# Mutating a minibinder against a bacterial zinc-finger protein

The target, a bacterial transcription factor zinc-finger domain-containing protein: MSHQTESEEEYFLRQEIEKKREAVKKRQSELAEEERERLKELHWMRCAKCGAELHEVVFNGVKVDKCFSCGGVYLDDGELEQLVGKPGWFESMSRLFR

The starting design, a minibinder of 73 residues: GKRYVIWERSIGGIKIVLYPDYGDDGEDNYIFVFYFPKLKFHIAVNFPANDENAIEKIEKAIKIFLEEIKKLQ

The two are predicted to dock like this:
Amino acid sequence: MSHQTESEEEYFLRQEIEKKREAVKKRQSELAEEERERLKELHWMRCAKCGAELHEVVFNGVKVDKCFSCGGVYLDDGELEQLVGKPGWFESMSRLFR
Amino acid sequence: GKRYVIWERSIGGIKIVLYPDYGDDGEDNYIFVFYFPKLKFHIAVNFPANDENAIEKIEKAIKIFLEEIKKLQ
């Protein structure tokens, strides 16, 4: 029962994310050049949740970005995989950056 | 300056929120923010909007985080 429920959740999640990606691609492709550039300037190196500046820190040899306002840690593509290779990374990060 | 929420869902004690992001080279990105309420902590993972493997990467990230939460108990 719980295994079957988890598989159904994964399938539904997959479908929902893909449909939302397509909708976002369409919406963003319809933006005027000026508005797109304004959004880039507004959001560059800013926390997605609260809008505060992100600051670069090094954690376990990986450069990550930290929001000191709401406590978030930002990983670029591929950085999660670098962190996973080091035992205890998640517990350490959760204690150090909360 | 807050970003709009594209999508959000809770799975296994993790809250996941998808936001848009805007890259330097004119290509857009996505930000998936994983909230761990019991830890009062969150991790965001950023990837290109045109990444054909984005769904796989997010599914892998979910599995990684669920396993790490189990280790902390």
């Amino acid at each position: 029962m719980s295994h079957q429920t988890e598989s159904e959740e994964e399938y539904f999640l997959r479908q929902e994310i893909e449909k939302k990606r397509e909708a976002v691609k369409k919406r963003q492709s319809e933006l005027a050049e000026e508005e797109r550039e304004r959004l880039k300037e507004l959001h560059w190196m800013r926390c997605a949740k609260c809008g505060a500046e992100l600051h670069e820190v090094v954690f376990n040899g990986v450069k990550v970005d930290k929001c000191f306002s709401c406590g978030g840690v930002y990983l670029d593509d591929g950085e999660l995989e670098q962190l996973v290779g080091k035992p205890g990374w998640f517990e350490s990060m959760s204690r150090l950056f909360r | 300056g807050k970003r709009y929420v594209i999508w959000e869902r809770s799975i296994g004690g993790i809250k996941i929120v998808l936001y848009p992001d805007y890259g330097d080279d004119g290509e857009d990105n996505y930000i998936f923010v994983f909230y761990f309420p019991k830890l009062k902590f969150h991790i965001a993972v950023n990837f290109p909007a045109n990444d054909e493997n984005a769904i796989e990467k997010i599914e892998k990230a979910i599995k990684i985080f669920l396993e790490e939460i189990k280790k902390l108990q």

The site spans several parts of the target. Its long N-terminal helix presents Ile17, Val24 and many charged side chains. A loop after His43 carries Cys47, Ala48 and Lys49. A target strand containing Val73, Tyr74 and Leu75 pairs with the binder's fourth strand, and target Trp89, Phe90 and Met93 form a hydrophobic patch facing that strand and the binder's helix.

None of these binders has been made or tested; structures and binding effects alike are computed. Each round is compared with the parent, the best design up to that point.

## 1. Lys63→Arg

The Lys63→Arg variant is predicted to preserve affinity. In the binder's helix, Lys63 only grazes target Glu10, whereas arginine forms a salt bridge with it. Exposed charge pairs compete with water, which may be why this one adds so little. The parent stays.

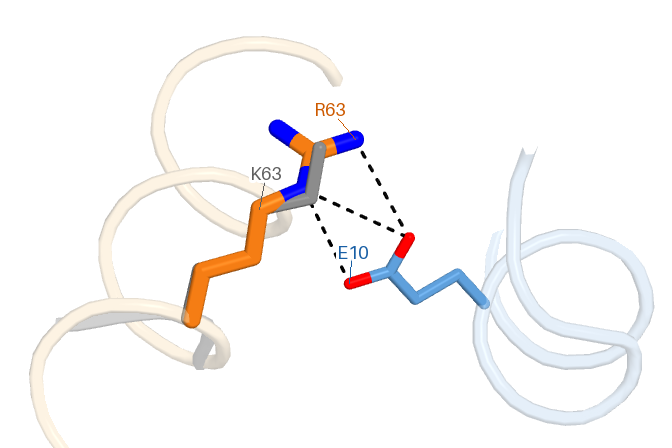
Lys63→Arg beside target Glu10, with the old side chain gray, the new one orange and the target blue. In every panel, a dashed line is a polar contact in that particular model; a bond that most other predictions lack is treated as absent in the text.

## 2. Tyr30→Ala

Tyr30→Ala leaves predicted binding about level with the parent. Tyr30, on the binder's third strand, lies against target Arg21 and Val24 and hydrogen-bonds to the Arg21 backbone. Alanine keeps only a faint contact with Val24. The contacts do not explain why this loss is tolerated, and the mutation is not kept.

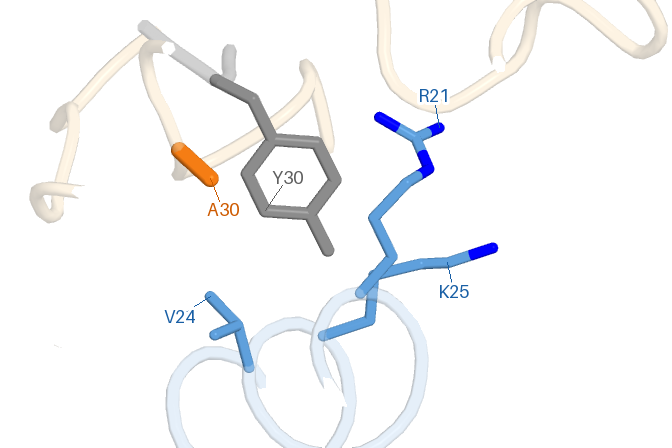
Tyr30→Ala with target Arg21, Val24 and Lys25.

## 3. Leu39→Met

If the binder acquires Leu39→Met, the complex is expected to be about as stable as before. Either side chain rests on target Phe90 from this binder loop, suggesting that one medium-sized hydrophobic residue can stand in for the other. Leucine remains.

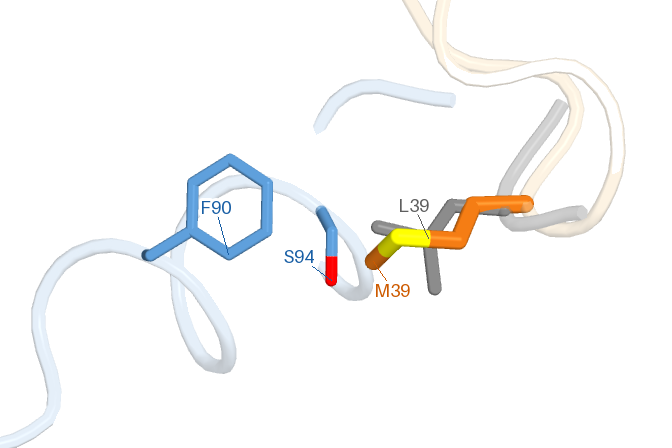
Leu39→Met with target Phe90 and Ser94.

## 4. Arg9→Lys and Asp21→Asn

Set against the parent, the variant with Arg9→Lys and Asp21→Asn is modelled as a roughly equivalent binder. On the first strand, Lys9 keeps arginine's contact with target Phe12 but loses its salt bridge to Glu16. On the second, Asp21 skims target Gln28, while Asn21 skims His43. The bridge appears dispensable, and neither mutation is adopted.

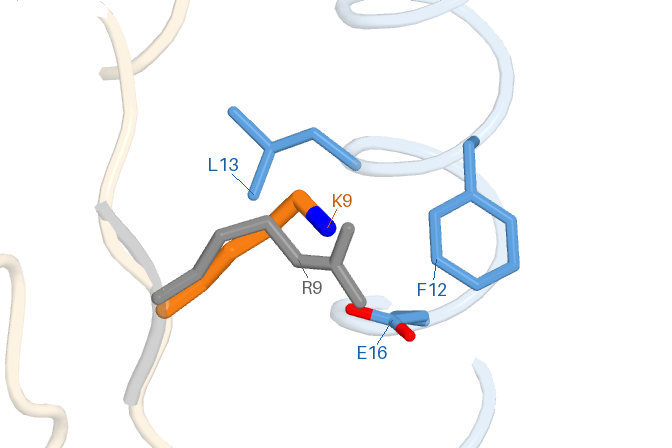
Arg9→Lys with target Phe12, Leu13 and Glu16.

## 5. Phe36→Tyr and Leu39→Asp

Carrying Phe36→Tyr and Leu39→Asp, the binder is impaired in predicted binding. Phe36 on the third strand and Leu39 in the following loop both cover target Phe90 in the parent. Tyr36 makes no lasting contact, and Asp39 instead pairs with target Arg98. The salt bridge probably cannot repay the lost hydrophobic packing, though neither mutation can be blamed alone. Both are dropped.

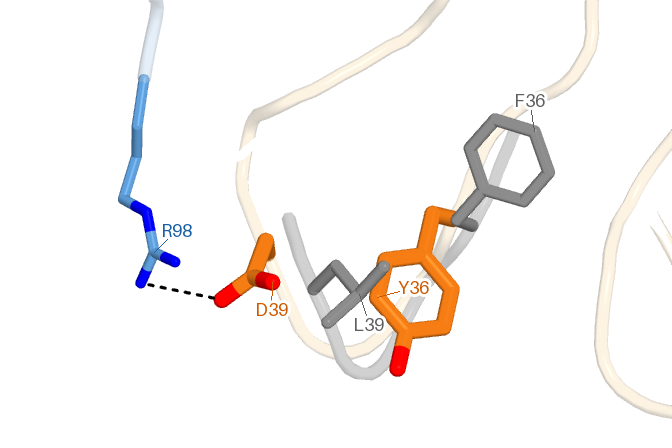
Leu39→Asp and Phe36→Tyr with target Arg98, the old binder overlaid on the new pose.

## 6. Ala44→Gly

With Ala44→Gly, computed affinity for the target improves. Ala44, on the binder's fourth strand, makes backbone hydrogen bonds to target Val73 and Leu75 and touches Tyr74. Glycine keeps the bonds and gives up the packing, while binder His42 gains a hydrogen bond to target Tyr74.

Glycine usually destabilizes a strand, but here removing the methyl group may let the target's ring settle more comfortably. This variant becomes the parent.

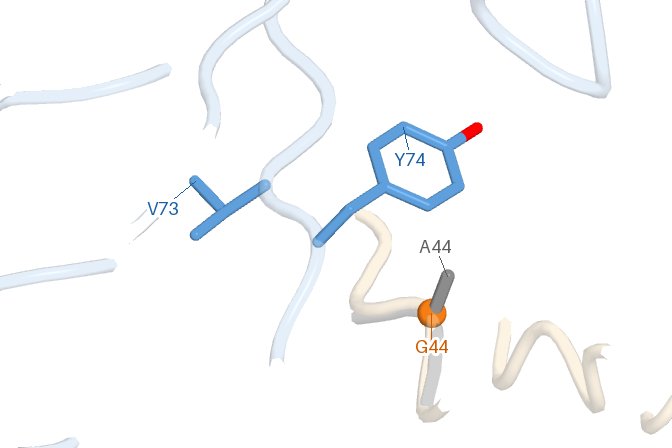
Ala44→Gly with target Val73 and Tyr74.

## 7. Ile31→Ala and Ala54→Asp

The variant with Ile31→Ala and Ala54→Asp is predicted to have lower affinity. Ile31, on the third strand, leans on target Tyr74, whereas alanine merely brushes target Ala48. In the binder's helix, Asp54 turns a marginal contact with target Arg21 into a salt bridge. Lost packing is a plausible cause, but this round cannot separate the mutations. The parent stands.

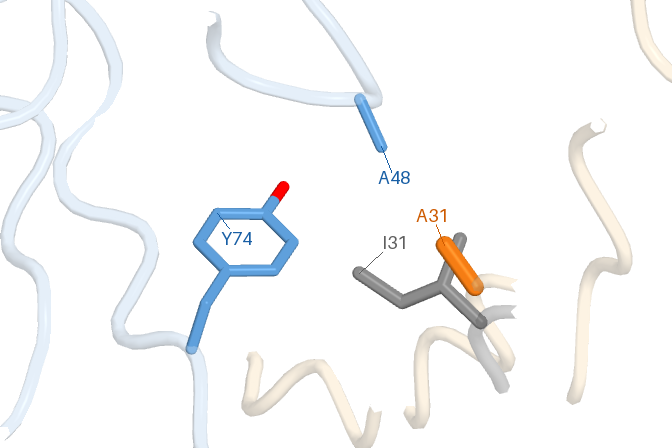
Ile31→Ala with target Ala48 and Tyr74.

## 8. Phe32→Tyr

Phe32→Tyr keeps modelled binding essentially flat. Phenylalanine on the third strand sits against target Ile17. Tyrosine hardly reaches that residue, and binder Trp7 also loses contact with it, while binder Phe47 meets target Asp77. These small changes may offset one another. Phe32 stays.

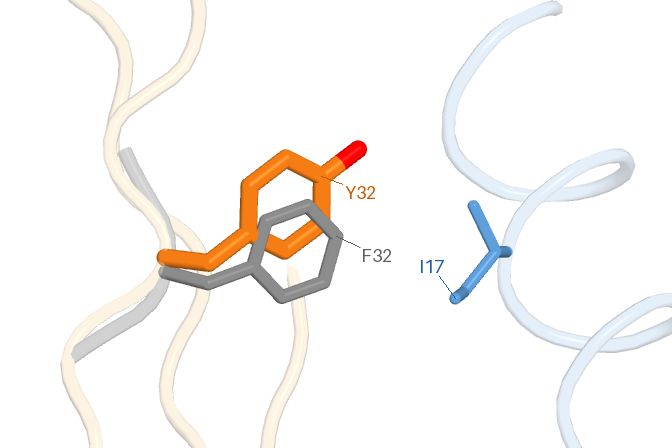
Phe32→Tyr with target Ile17.

## 9. Ile43→Lys and Phe65→Ile

If the binder acquires Ile43→Lys and Phe65→Ile, the complex is predicted to be far less stable. In the parent, Ile43 on the fourth strand nestles among target Leu75, Trp89, Phe90 and Met93, and Phe65 in the helix meets target Leu80, Trp89 and Phe90.

The variant cannot be placed reliably on the target, so its contacts are unknown. Burying a charge and shrinking an aromatic residue could each disrupt this hydrophobic cluster. Both mutations are discarded.

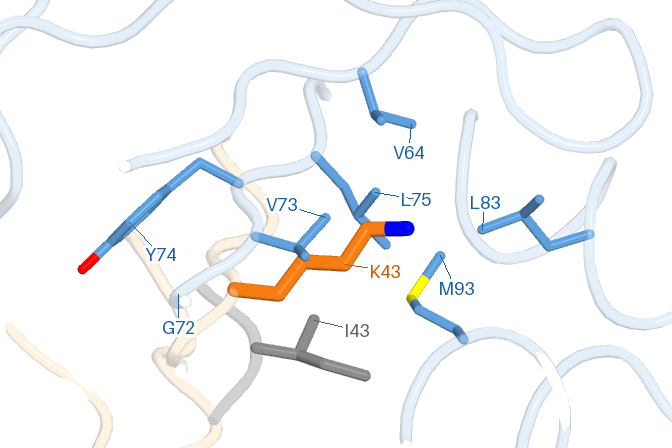
Ile43→Lys with target residues including Val73, Leu75 and Met93, the variant overlaid on the parent's pose.

## 10. Asp21→Ser

Compared with the parent, the Asp21→Ser variant is expected to bind about equally well. Neither residue holds a consistent target contact from this second-strand position, which probably explains the indifference and agrees with round 4. Aspartate is retained.

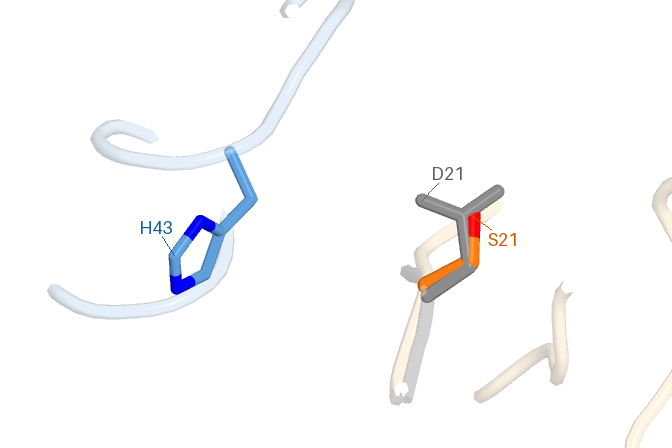
Asp21→Ser with target His43.

## 11. Tyr22→Phe

Carrying Tyr22→Phe, the binder is essentially unchanged in predicted binding. From the second strand, either ring lies against target Leu39, Lys40 and His43. Since the mutation removes only a hydroxyl, that group seems to contribute little. The parent keeps tyrosine.

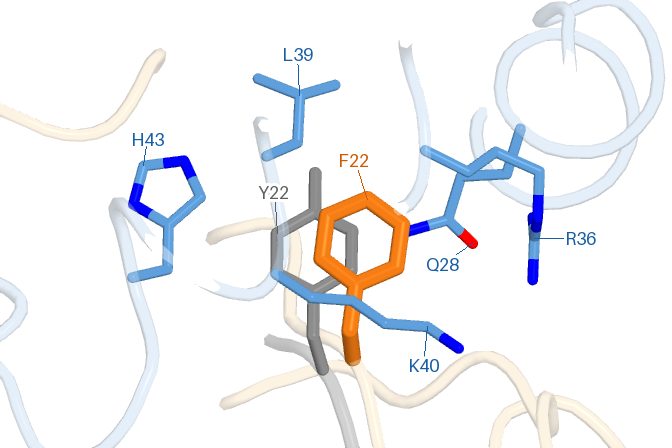
Tyr22→Phe with target Gln28, Arg36, Leu39, Lys40 and His43.

## 12. Asp51→Asn

With Asp51→Asn, computed affinity is maintained. This binder loop residue keeps its backbone hydrogen bond to target Arg21 and no longer places a negative charge near target Asp77. The repulsion may be mild, or its relief offset elsewhere: binder His42, for example, loses its hydrogen bond to target Tyr74. The mutation is not carried forward.

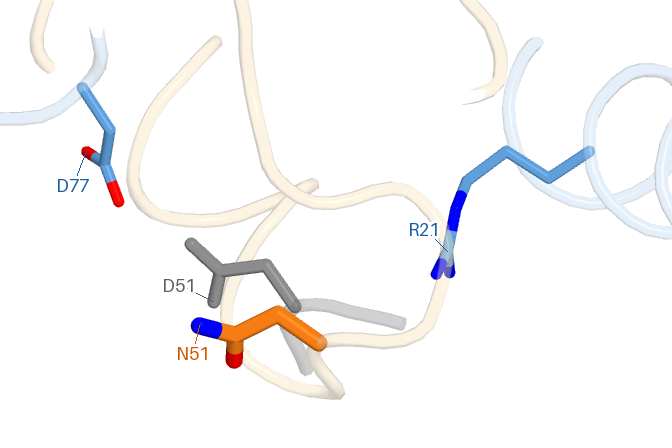
Asp51→Asn with target Arg21 and Asp77.

## 13. Arg3→Phe and Tyr30→Phe

Together, Arg3→Phe and Tyr30→Phe are predicted to enhance affinity. Arg3, in the binder's N-terminal loop, touches target His43 and Ala48 and hydrogen-bonds to the backbones of His43 and Arg46. Phe3 instead lies along target His43, Arg46, Cys47 and Ala48, bonding backbone to backbone with Ala48.

On the third strand, Phe30 loses tyrosine's hydrogen bond but extends its packing from target Arg21 and Val24 to Lys25. Both mutations trade polar side-chain bonds for broader packing, which may explain the gain, though their shares are unknown. The double mutant becomes the parent.

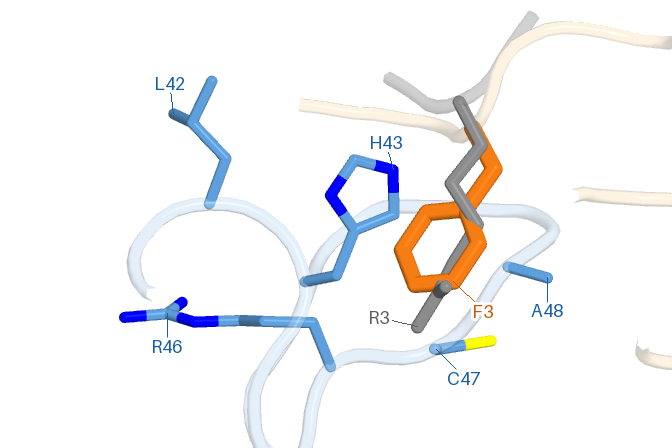
Arg3→Phe with target Leu42, His43, Arg46, Cys47 and Ala48.

## 14. Gly1→Ala and Tyr22→Glu

Gly1→Ala with Tyr22→Glu brings predicted binding down. The binder's first residue loses only a glancing contact with target Gly51. Tyr22 in this parent spans target Gln28, Leu31, Leu39, Lys40 and His43, whereas glutamate scarcely reaches His43. The binder shifts, and its Phe3 loses packing too. Replacing the ring with a charge is the likelier cause, although it is not isolated. Neither mutation is kept.

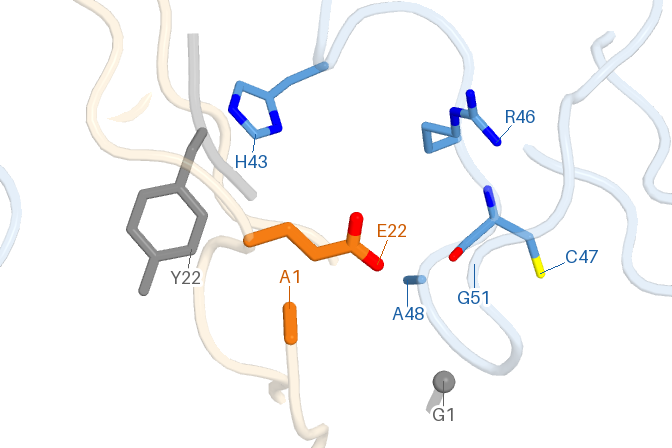
Tyr22→Glu and Gly1→Ala with target His43, Arg46, Cys47, Ala48 and Gly51, the old binder overlaid on the new pose.

## 15. Ile31→Ser

If the binder acquires Ile31→Ser, the complex is expected to be less stable. Isoleucine's packing against target Tyr74 gives way to faint contacts with Ala48 and Tyr74, and binder Phe3 loses its backbone bond to target Ala48. This single mutation supports the reading of round 7: the third strand seems to need hydrophobic bulk here. Ile31 stays.

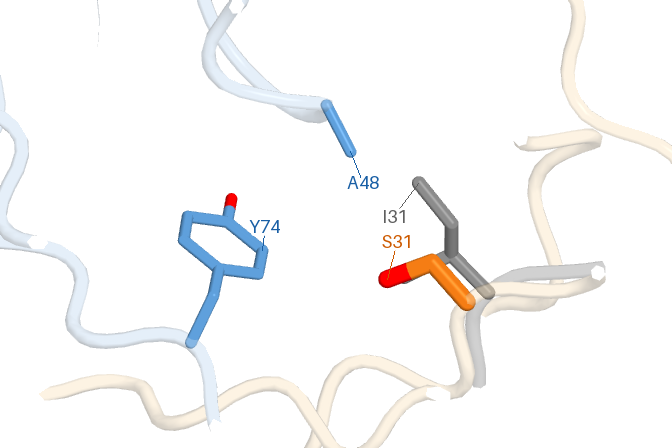
Ile31→Ser with target Ala48 and Tyr74.

## 16. Phe3→Ile

Set against the parent, the Phe3→Ile variant is modelled as a weaker binder. Isoleucine touches target Ala48 and Lys49, giving up the ring's contacts with His43, Arg46 and Cys47 and the backbone bond to Ala48. Hydrophobicity alone seems insufficient; a flat ring probably fits this target loop better than a shorter, branched chain. Phe3 is retained.

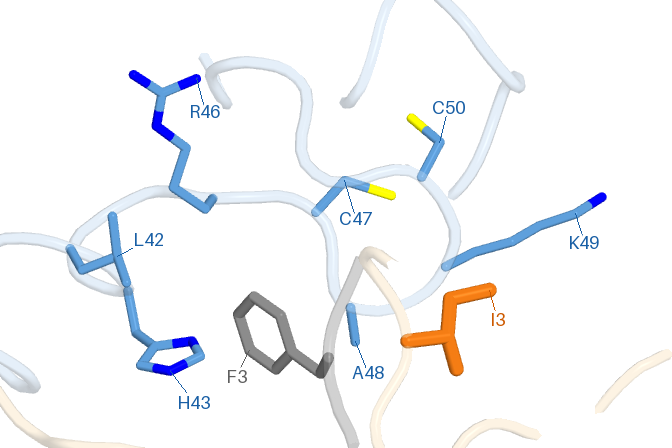
Phe3→Ile with target Leu42, His43 and Arg46 through Cys50.

## 17. Asp28→Leu

Carrying Asp28→Leu, the binder is improved in predicted binding. Asp28, on the third strand, touches target Gln28 and forms a salt bridge with Arg36. Leucine gives up the bridge and lies against target Val24, Lys25 and Gln28. Nearby, binder Asp24 gains contacts with target Lys40 and Trp44, while binder Tyr22 loses some packing.

Lysine and glutamine have nonpolar stems, so together with valine they plausibly offer leucine a good surface on an otherwise polar helix. This variant becomes the parent.

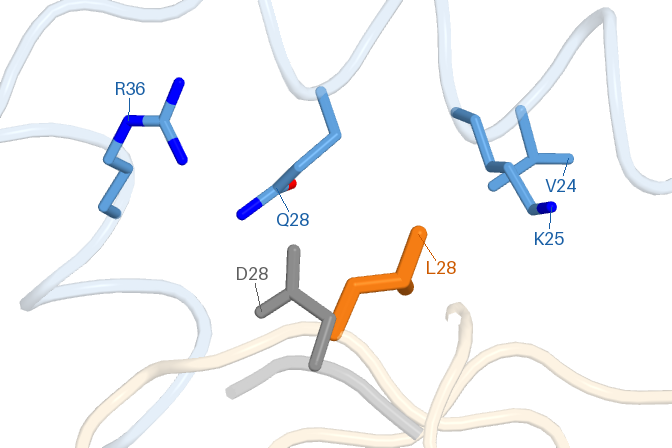
Asp28→Leu with target Val24, Lys25, Gln28 and Arg36.

## 18. Ile6→Glu

With Ile6→Glu, computed affinity worsens. On the first strand, glutamate retains isoleucine's contacts with target Lys20 and Val24, adding a backbone hydrogen bond to Lys20 and a salt bridge to Arg27. These local contacts do not explain the decline. It may reflect the cost of partly burying a charge, or losses elsewhere, including the bond between binder Phe3 and target Ala48. The mutation is dropped.

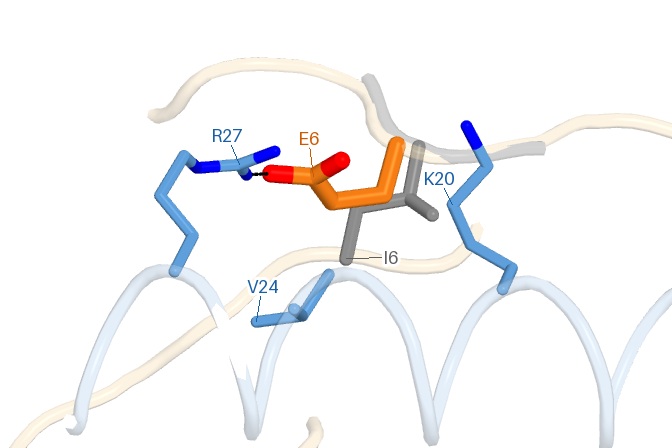
Ile6→Glu with target Lys20, Val24 and Arg27.

## The resulting design

The best design carries Arg3→Phe, Asp28→Leu, Tyr30→Phe and Ala44→Gly. It is predicted to bind far better than the starting design, and its interface is modelled with confidence.

Its sequence: GKFYVIWERSIGGIKIVLYPDYGDDGELNFIFVFYFPKLKFHIGVNFPANDENAIEKIEKAIKIFLEEIKKLQ

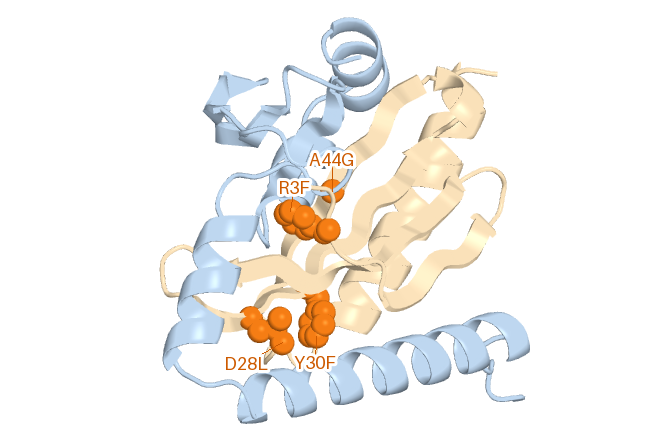
The whole final complex, with the target pale blue, the binder pale orange and the side chains that differ from the start as orange spheres.

## What this target wants from a binder

The predictions favor a paired strand flanked by hydrophobic packing. Binder His42, Gly44 and Asn46 bond to the backbone of target Val73, Leu75 and Asp77, with glycine preferred over alanine at 44. Binder Phe36, Leu39, Phe41, Ile43 and Phe65 cover the patch around target Trp89, Phe90 and Met93. Methionine also serves at 39, but both double mutants that bring a charge into this group fare worse.

Elsewhere on the binder, the predictions favor phenylalanine at 3 against the target's Cys47 loop, isoleucine at 31 against target Tyr74, and tyrosine or phenylalanine at 22 beside target His43. Facing the target's long helix, binder positions 6 and 28 do better with aliphatic side chains than with acidic ones. Positions 21, 30 and 63 appear tolerant of the substitutions tried.

The changes to avoid are shrinking binder Ile31, removing the ring at 3 or probably 22, and trading hydrophobic packing for charge. Although the target is rich in charged residues, no mutated side chain that forms a new salt bridge comes with better predicted binding.